# Designing a minibinder for dihydroneopterin aldolase

Target, dihydroneopterin aldolase from unclassified Sorangiineae: MDERTTLADARQRLRHVFIRDLMVPCFIGVPAPEREQAQRLRINLDLAVREEPGPLADELHSVVDYEKIVKKTRACVRNAHVKLLETLAEQIMAICLEDARVHLARVRLEKLDVFPDSTAGIEIERHGAALGTPDLQRRAEPG

Starting binder: NYIEERLESIGDPREAVYFLWDLYIEARARRRRRGRRRLRYVYRVIRRFARKSKNRKYARLIFRLYRLLAREERR

Modelled complex:
């Protein structure tokens, strides 16, 4: 078993935020019968989040809101009209990376009911947007 | 009952699966005795919904959900 990428890291001031074993029904698969029956989808999310300089304020805006991520992830699966887990994983990854403080995210999706004797799934990992002035300017609104 | 009325207003059985799943998750989050009572209610609602003739076309989706939830509770 290979070592995991370090997500919490004092030198880089990275905090590990995670969601473990989020269970959601899904109707995803290439064969039509697979899409016609509910399957348990097990979701694991791991985020390396940049810590703000100075002491942490005891307020929600000071941290990545994992409840928001869980809610959006459930909605993403529920509204998905995709056949591939890979496609769903990228959609969930986009949710994980919405907060600019997220340096790295890992999304693992497992279908628990495809085979009687095994689990099939995918895992992806992506870095957040590079820190740069242009990305901040894209959020500017007219007026 | 409010829950059953809302469930019956859902025309898409797949959306009903997600509604029932949300109820299950809420019941699991409740403390001990209240959670167990809520879970029994949710299972009853699932069975009633799946037995209605208008839902027969999608009965497999709902009965599959029921069986998956029963497996989780035994562990």
């Amino acid at each position: 078993m290979d070592e995991r990428t370090t997500l919490a890291d004092a030198r880089q001031r990275l905090r590990h935020v995670f969601i473990r074993d989020l269970m959601v029904p899904c109707f995803i698969g290439v064969p039509a019968p697979e899409r016609e029956q509910a399957q348990r989808l097990r979701i694991n999310l791991d985020l390396a989040v940049r810590e703000e300089p100075g002491p942490l304020a005891d307020e929600l805006h000071s941290v990545v809101d994992y409840e928001k991520i869980v809610k959006k992830t459930r909605a993403c699966v529920r509204n998905a009209h995709v056949k591939l887990l890979e496609t769903l994983a990228e959609q969930i990854m986009a949710i994980c990376l919405e907060d600019a403080r997220v340096h790295l995210a890992r999304v693992r999706l497992e279908k628990l009911d495809v085979f009687p004797d095994s689990t099939a799934g995918i895992e992806i990992e992506r870095h957040g947007a590079a820190l740069g002035t242009p990305d901040l300017q894209r959020r500017a609104e007219p007026g | 009952n409010y829950i059953e009325e809302r469930l019956e207003s859902i025309g898409d059985p797949r959306e009903a699966v997600y509604f029932l799943w949300d109820l299950y998750i809420e019941a699991r989050a409740r403390r001990r005795r209240r959670g167990r009572r809520r879970l029994r209610y949710v299972y009853r609602v699932i069975r009633r919904f799946a037995r209605k003739s208008k839902n027969r076309k999608y009965a497999r989706l709902i009965f599959r959900l029921y069986r998956l939830l029963a497996r989780e509770e035994r562990r």

All structures here, and all verdicts on whether a swap helps, harms or preserves binding, are computed rather than measured.

## Where the binder's helices meet the target

Problem: Binder R64, in helix 4, hydrogen-bonds to the target's A38 backbone and to D113. Does R64->N tend to improve or spoil binding?

Solution: It is predicted to improve it, and this variant becomes the template. Asparagine gives up D113 but keeps the A38 bond and touches target Q37. A short polar side chain may fit here more comfortably.

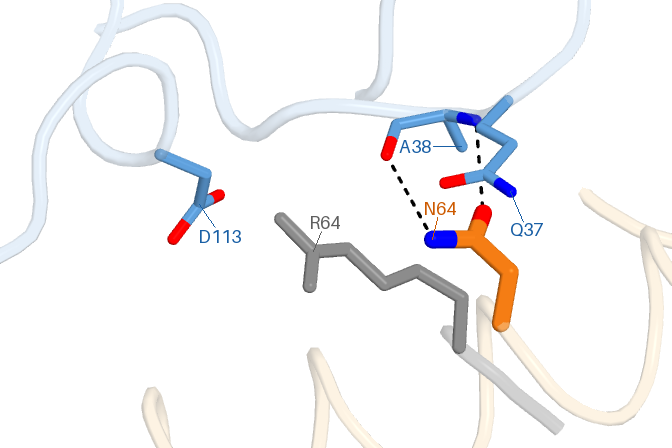
R64->N beside target Q37, A38 and D113, with the old side chain gray, the new one orange and target residues blue. Only one of the repeated predictions is pictured each time, with dashes for its possible hydrogen bonds; the text counts only contacts that most of the models share.

Problem: Binder Y18, in helix 2, rests against target P25, F27 and R78 and hydrogen-bonds to the P25 backbone. Is Y18->Q an improvement or a regression?

Solution: A predicted regression. Glutamine keeps the hydrogen bond but loses the nonpolar contact with P25 and F27, suggesting that the ring matters.

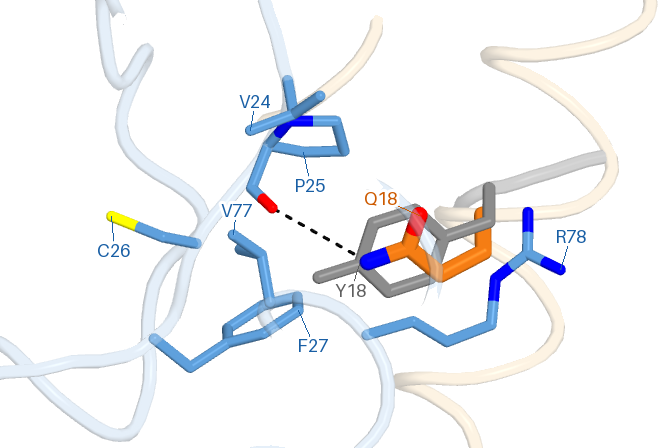
Y18->Q with target P25, F27 and R78.

Problem: Binder L68 lies against target A38, Q39 and D113, loop residue R75 sits near the target's like-charged R40 and R42, and R67 has no lasting contact. How would binding shift with R67->T/L68->H/R75->E?

Solution: It is expected to weaken. H68 hydrogen-bonds to R40, while T67 and E75 find no partner. The binder repositions, losing its A38 bond and D113 salt bridge, though no single swap can be blamed.

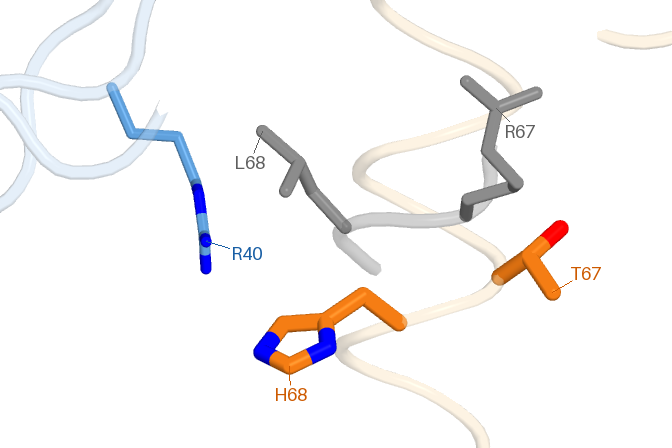
L68->H and R67->T with target R40, the old binder overlaid on the new pose.

Problem: Does Y18->F, which removes the hydroxyl bonded to the target's P25 backbone, improve or spoil binding?

Solution: Neither, by prediction, so tyrosine stays. Phenylalanine still covers target P25, F27 and R78. Together with the glutamine variant, this suggests that the ring counts for more than the hydrogen bond.

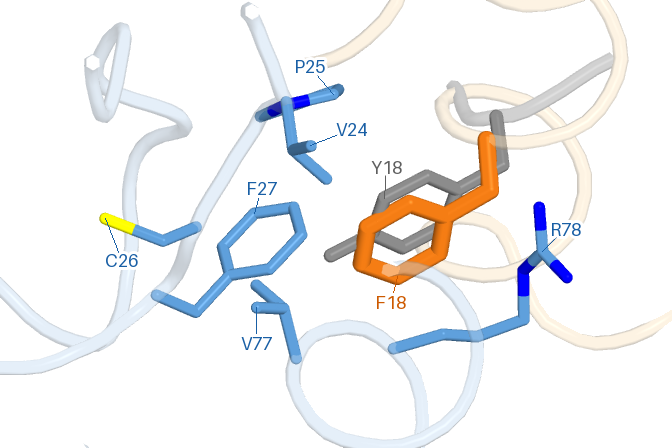
Y18->F with target P25, F27 and R78.

## Helix 4 along target E36 to R40

Problem: Binder N64 bonds to the target's A38 backbone, while R71 and E72 form salt bridges with target D113 and R40, respectively. Is N64->M/R71->K/E72->F a gain or a loss?

Solution: A predicted loss. K71 preserves its bridge, but M64 loses A38, and F72 touches target M23 and R40 without pairing charges. Either missing polar link could be responsible.

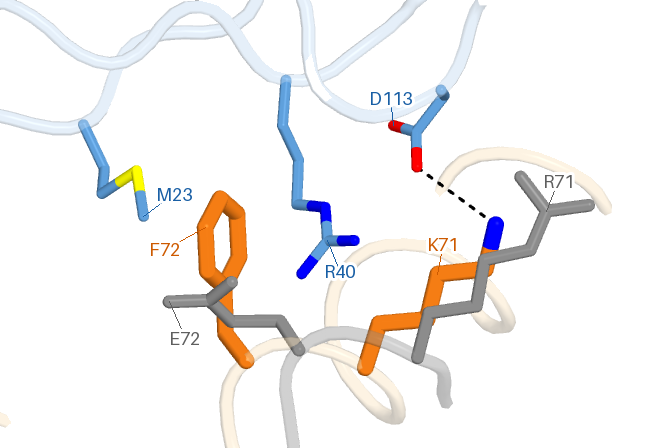
E72->F and R71->K with target M23, R40 and D113.

Problem: How would binding shift with N64->L alone, replacing the amide that meets target Q37 and A38?

Solution: It is predicted to weaken. Leucine touches only Q37, and binder L68 slips off target A38 and Q39. Though similar in size to asparagine, leucine has no side-chain hydrogen-bond donor, which probably matters here.

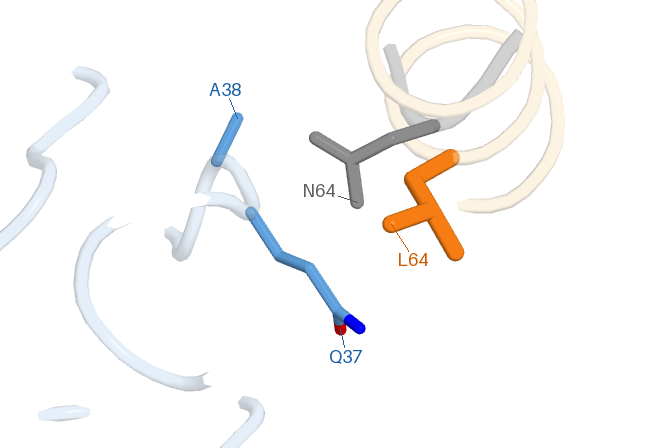
N64->L with target Q37 and A38.

Problem: Binder E72 touches target M23 and pairs with R40. Does E72->Q help or hurt binding?

Solution: It seems to do neither in the model, and glutamate stays. Glutamine touches both residues and hydrogen-bonds to R40, so a neutral polar partner apparently suffices.

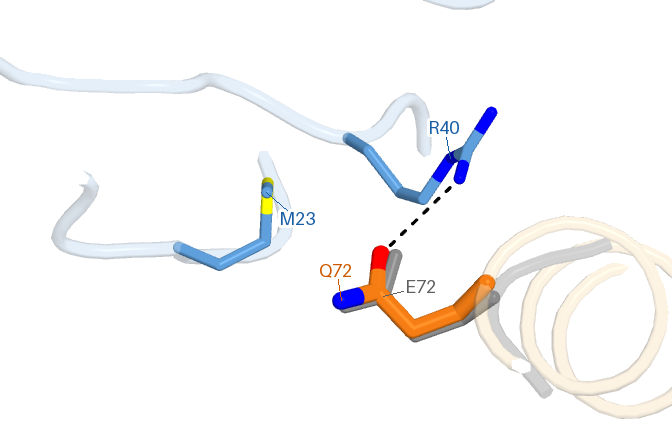
E72->Q with target M23 and R40.

Problem: Is N64->H, another polar residue facing target Q37 and A38, an improvement or a regression?

Solution: A predicted regression. Histidine retains both contacts and the A38 backbone bond, so these do not explain the result. Its larger, rigid ring may fit less well.

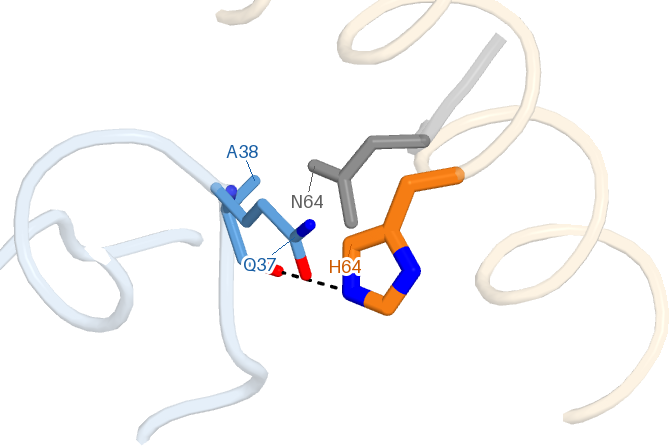
N64->H with target Q37 and A38.

Problem: Binder L61 touches target F27, R71 pairs with D113, and R75 lies near target R40 and R42. How would binding respond to L61->F/R71->K/R75->Y?

Solution: It is expected to stay about level, leaving the template unchanged. F61 adds contact with target E36, K71 keeps the salt bridge, and Y75 has no stable partner. The swaps may each be harmless or may offset one another.

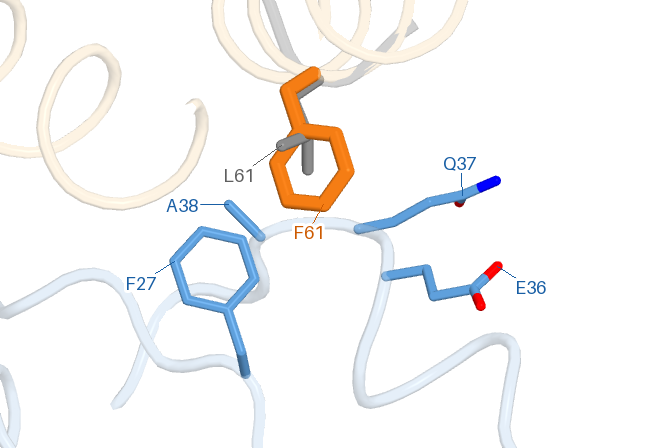
L61->F with target F27 and E36.

Problem: Does L61->T, replacing the leucine against target F27, tend to improve or spoil binding?

Solution: It is predicted to improve it, giving a new template. Threonine leaves F27 and hydrogen-bonds to target Q37, while binder R14 gains a bond to the target's R78 backbone. A small hydroxyl-bearing residue plausibly suits this polar edge.

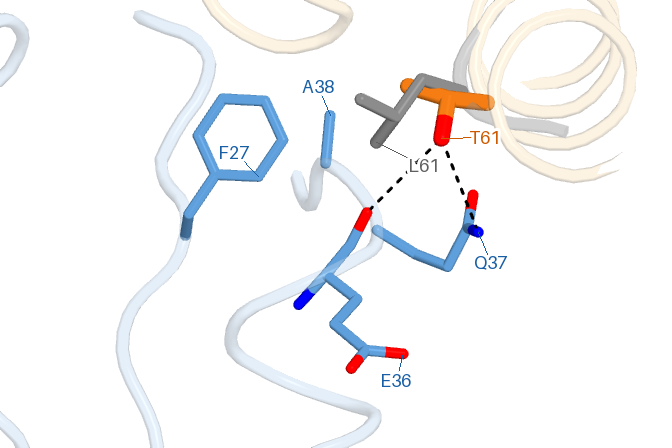
L61->T with target F27, E36 and Q37.

## Helix 2 and positions off the interface

Problem: Binder Y24 in helix 2, and F63 and Y66 in helix 4, make no lasting target contact. Is Y24->F/F63->R/Y66->G an improvement or a regression?

Solution: A predicted improvement, and all three swaps enter the template. The new residues also stay clear of the target, so contacts do not explain the gain. An effect on the binder's own fold is possible, but no swap can be singled out.

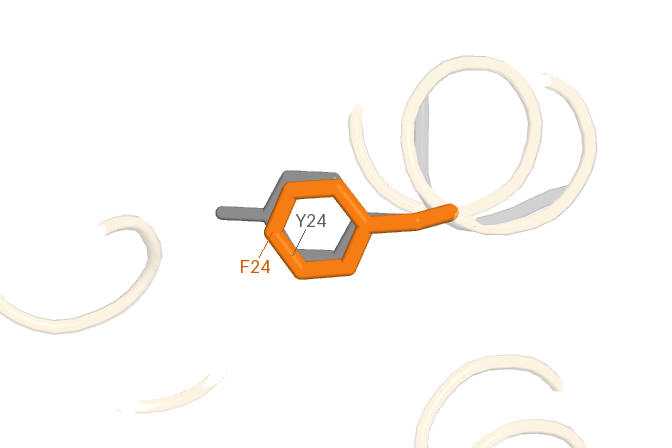
Y24->F, with no target residue close enough to draw.

Problem: Binder W21, in helix 2, covers target M23 and P25. How would binding shift with W21->V?

Solution: It is predicted to weaken sharply. Valine reaches only P25, and binder N64 loses touch with target Q37. This hydrophobic patch probably needs the breadth of a large side chain.

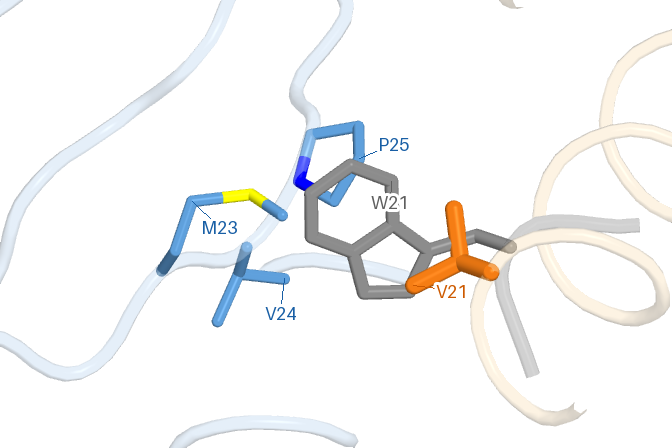
W21->V with target M23 and P25.

Problem: Binder I25, a turn further along, has no persistent target contact. Does I25->M improve or spoil binding?

Solution: Neither, according to the prediction, so isoleucine stays. Methionine also fails to engage the target, consistent with an exchange of hydrophobic residues outside the interface.

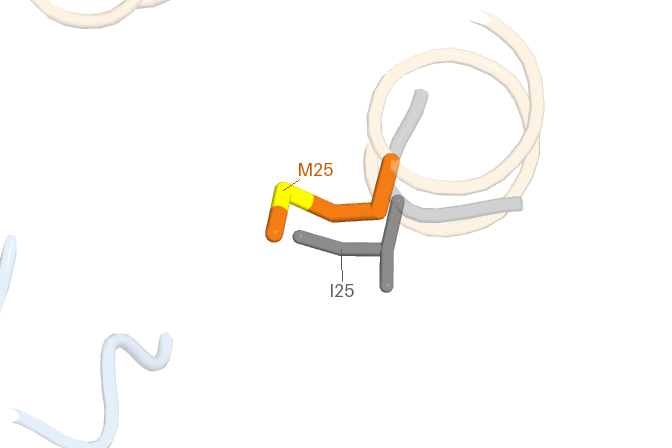
I25->M, with no target residue close enough to draw.

## Around target F27 and A38

Problem: Binder R14 leans on target F27, T61 now bonds to the target's E36 backbone, and E72 meets target M23 and R40. Is R14->W/T61->S/E72->T a step forward or back?

Solution: A large predicted step back. W14 keeps F27 and adds target H81 and the R78 backbone, but S61 only grazes E36. T72 trades the R40 salt bridge for a hydrogen bond and loses M23. The losses may outweigh the gains, though their separate effects are unknown.

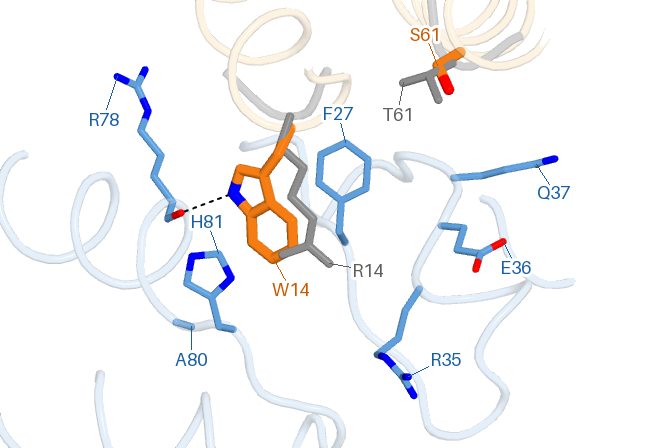
R14->W and T61->S with target F27, E36, R78 and H81.

Problem: Binder L68 nestles against target A38, Q39 and R40. How would binding shift with L68->F?

Solution: It is expected to weaken greatly. Phenylalanine keeps those neighbors and also reaches target P25, so lost contacts are not the explanation. The ring may be too bulky for this spot.

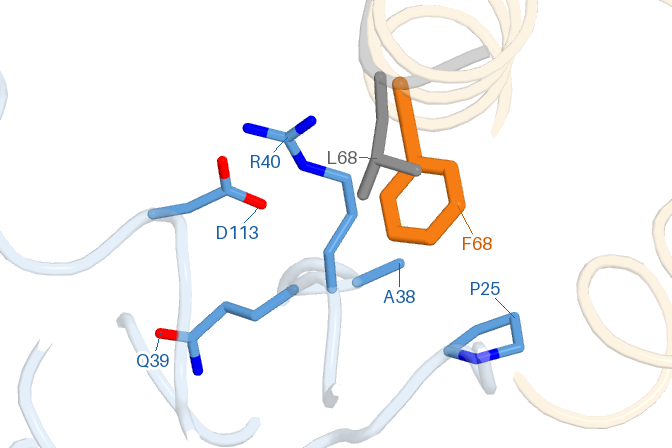
L68->F with target P25, A38, Q39 and R40.

Problem: Binder N64 touches target Q37 and bonds to the A38 backbone. Does N64->F tend to improve or spoil binding?

Solution: It is predicted to spoil it. Like leucine and methionine, phenylalanine keeps Q37 but loses the A38 bond. Since histidine and arginine make that bond yet also trail asparagine, the site seems to reward both polarity and compactness.

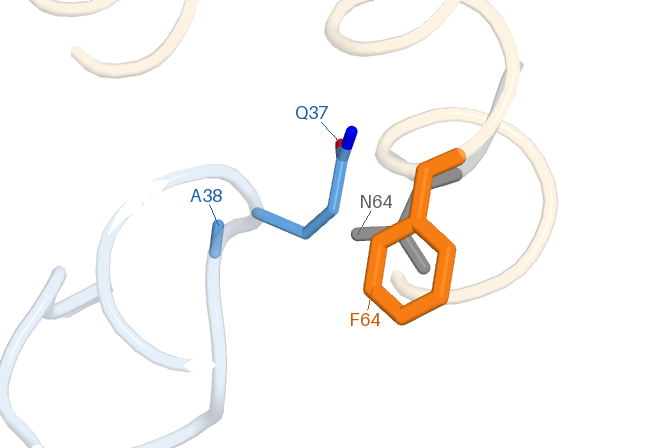
N64->F with target Q37 and A38.

## The interface as a whole

The best design carries Y24->F/L61->T/F63->R/R64->N/Y66->G. It is predicted to bind far better than the starting binder, and its interface is modelled with confidence.

Its sequence: NYIEERLESIGDPREAVYFLWDLFIEARARRRRRGRRRLRYVYRVIRRFARKSKNRKYARTIRNLGRLLAREERR

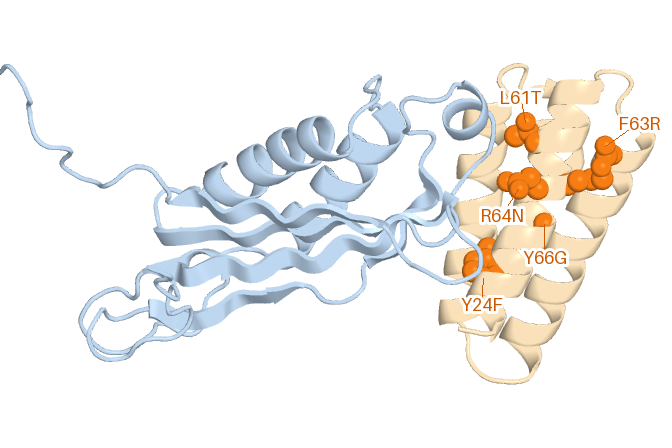
The final complex, with the target pale blue, the binder pale orange and the side chains that differ from the start as orange spheres.

On the binder's helix 2, the predictions favor broad aromatic side chains over the target's M23, P25 and F27: tryptophan at 21, and tyrosine or phenylalanine at 18. Binder R14 and V17 also cover this patch, and E15 and D22 pair with target R78, though none of these was varied alone.

On helix 4, they favor compact polar residues that reach the target's backbone, with threonine at 61 near E36 and asparagine at 64 near A38. Leucine suits 68, glutamate or glutamine at 72 serves target R40, and a positive side chain at 71 pairs with target D113.

The changes to avoid, by these predictions, are removing the ring at binder position 18, shrinking 21, placing a nonpolar or bulky residue at 64, and enlarging 68 to phenylalanine.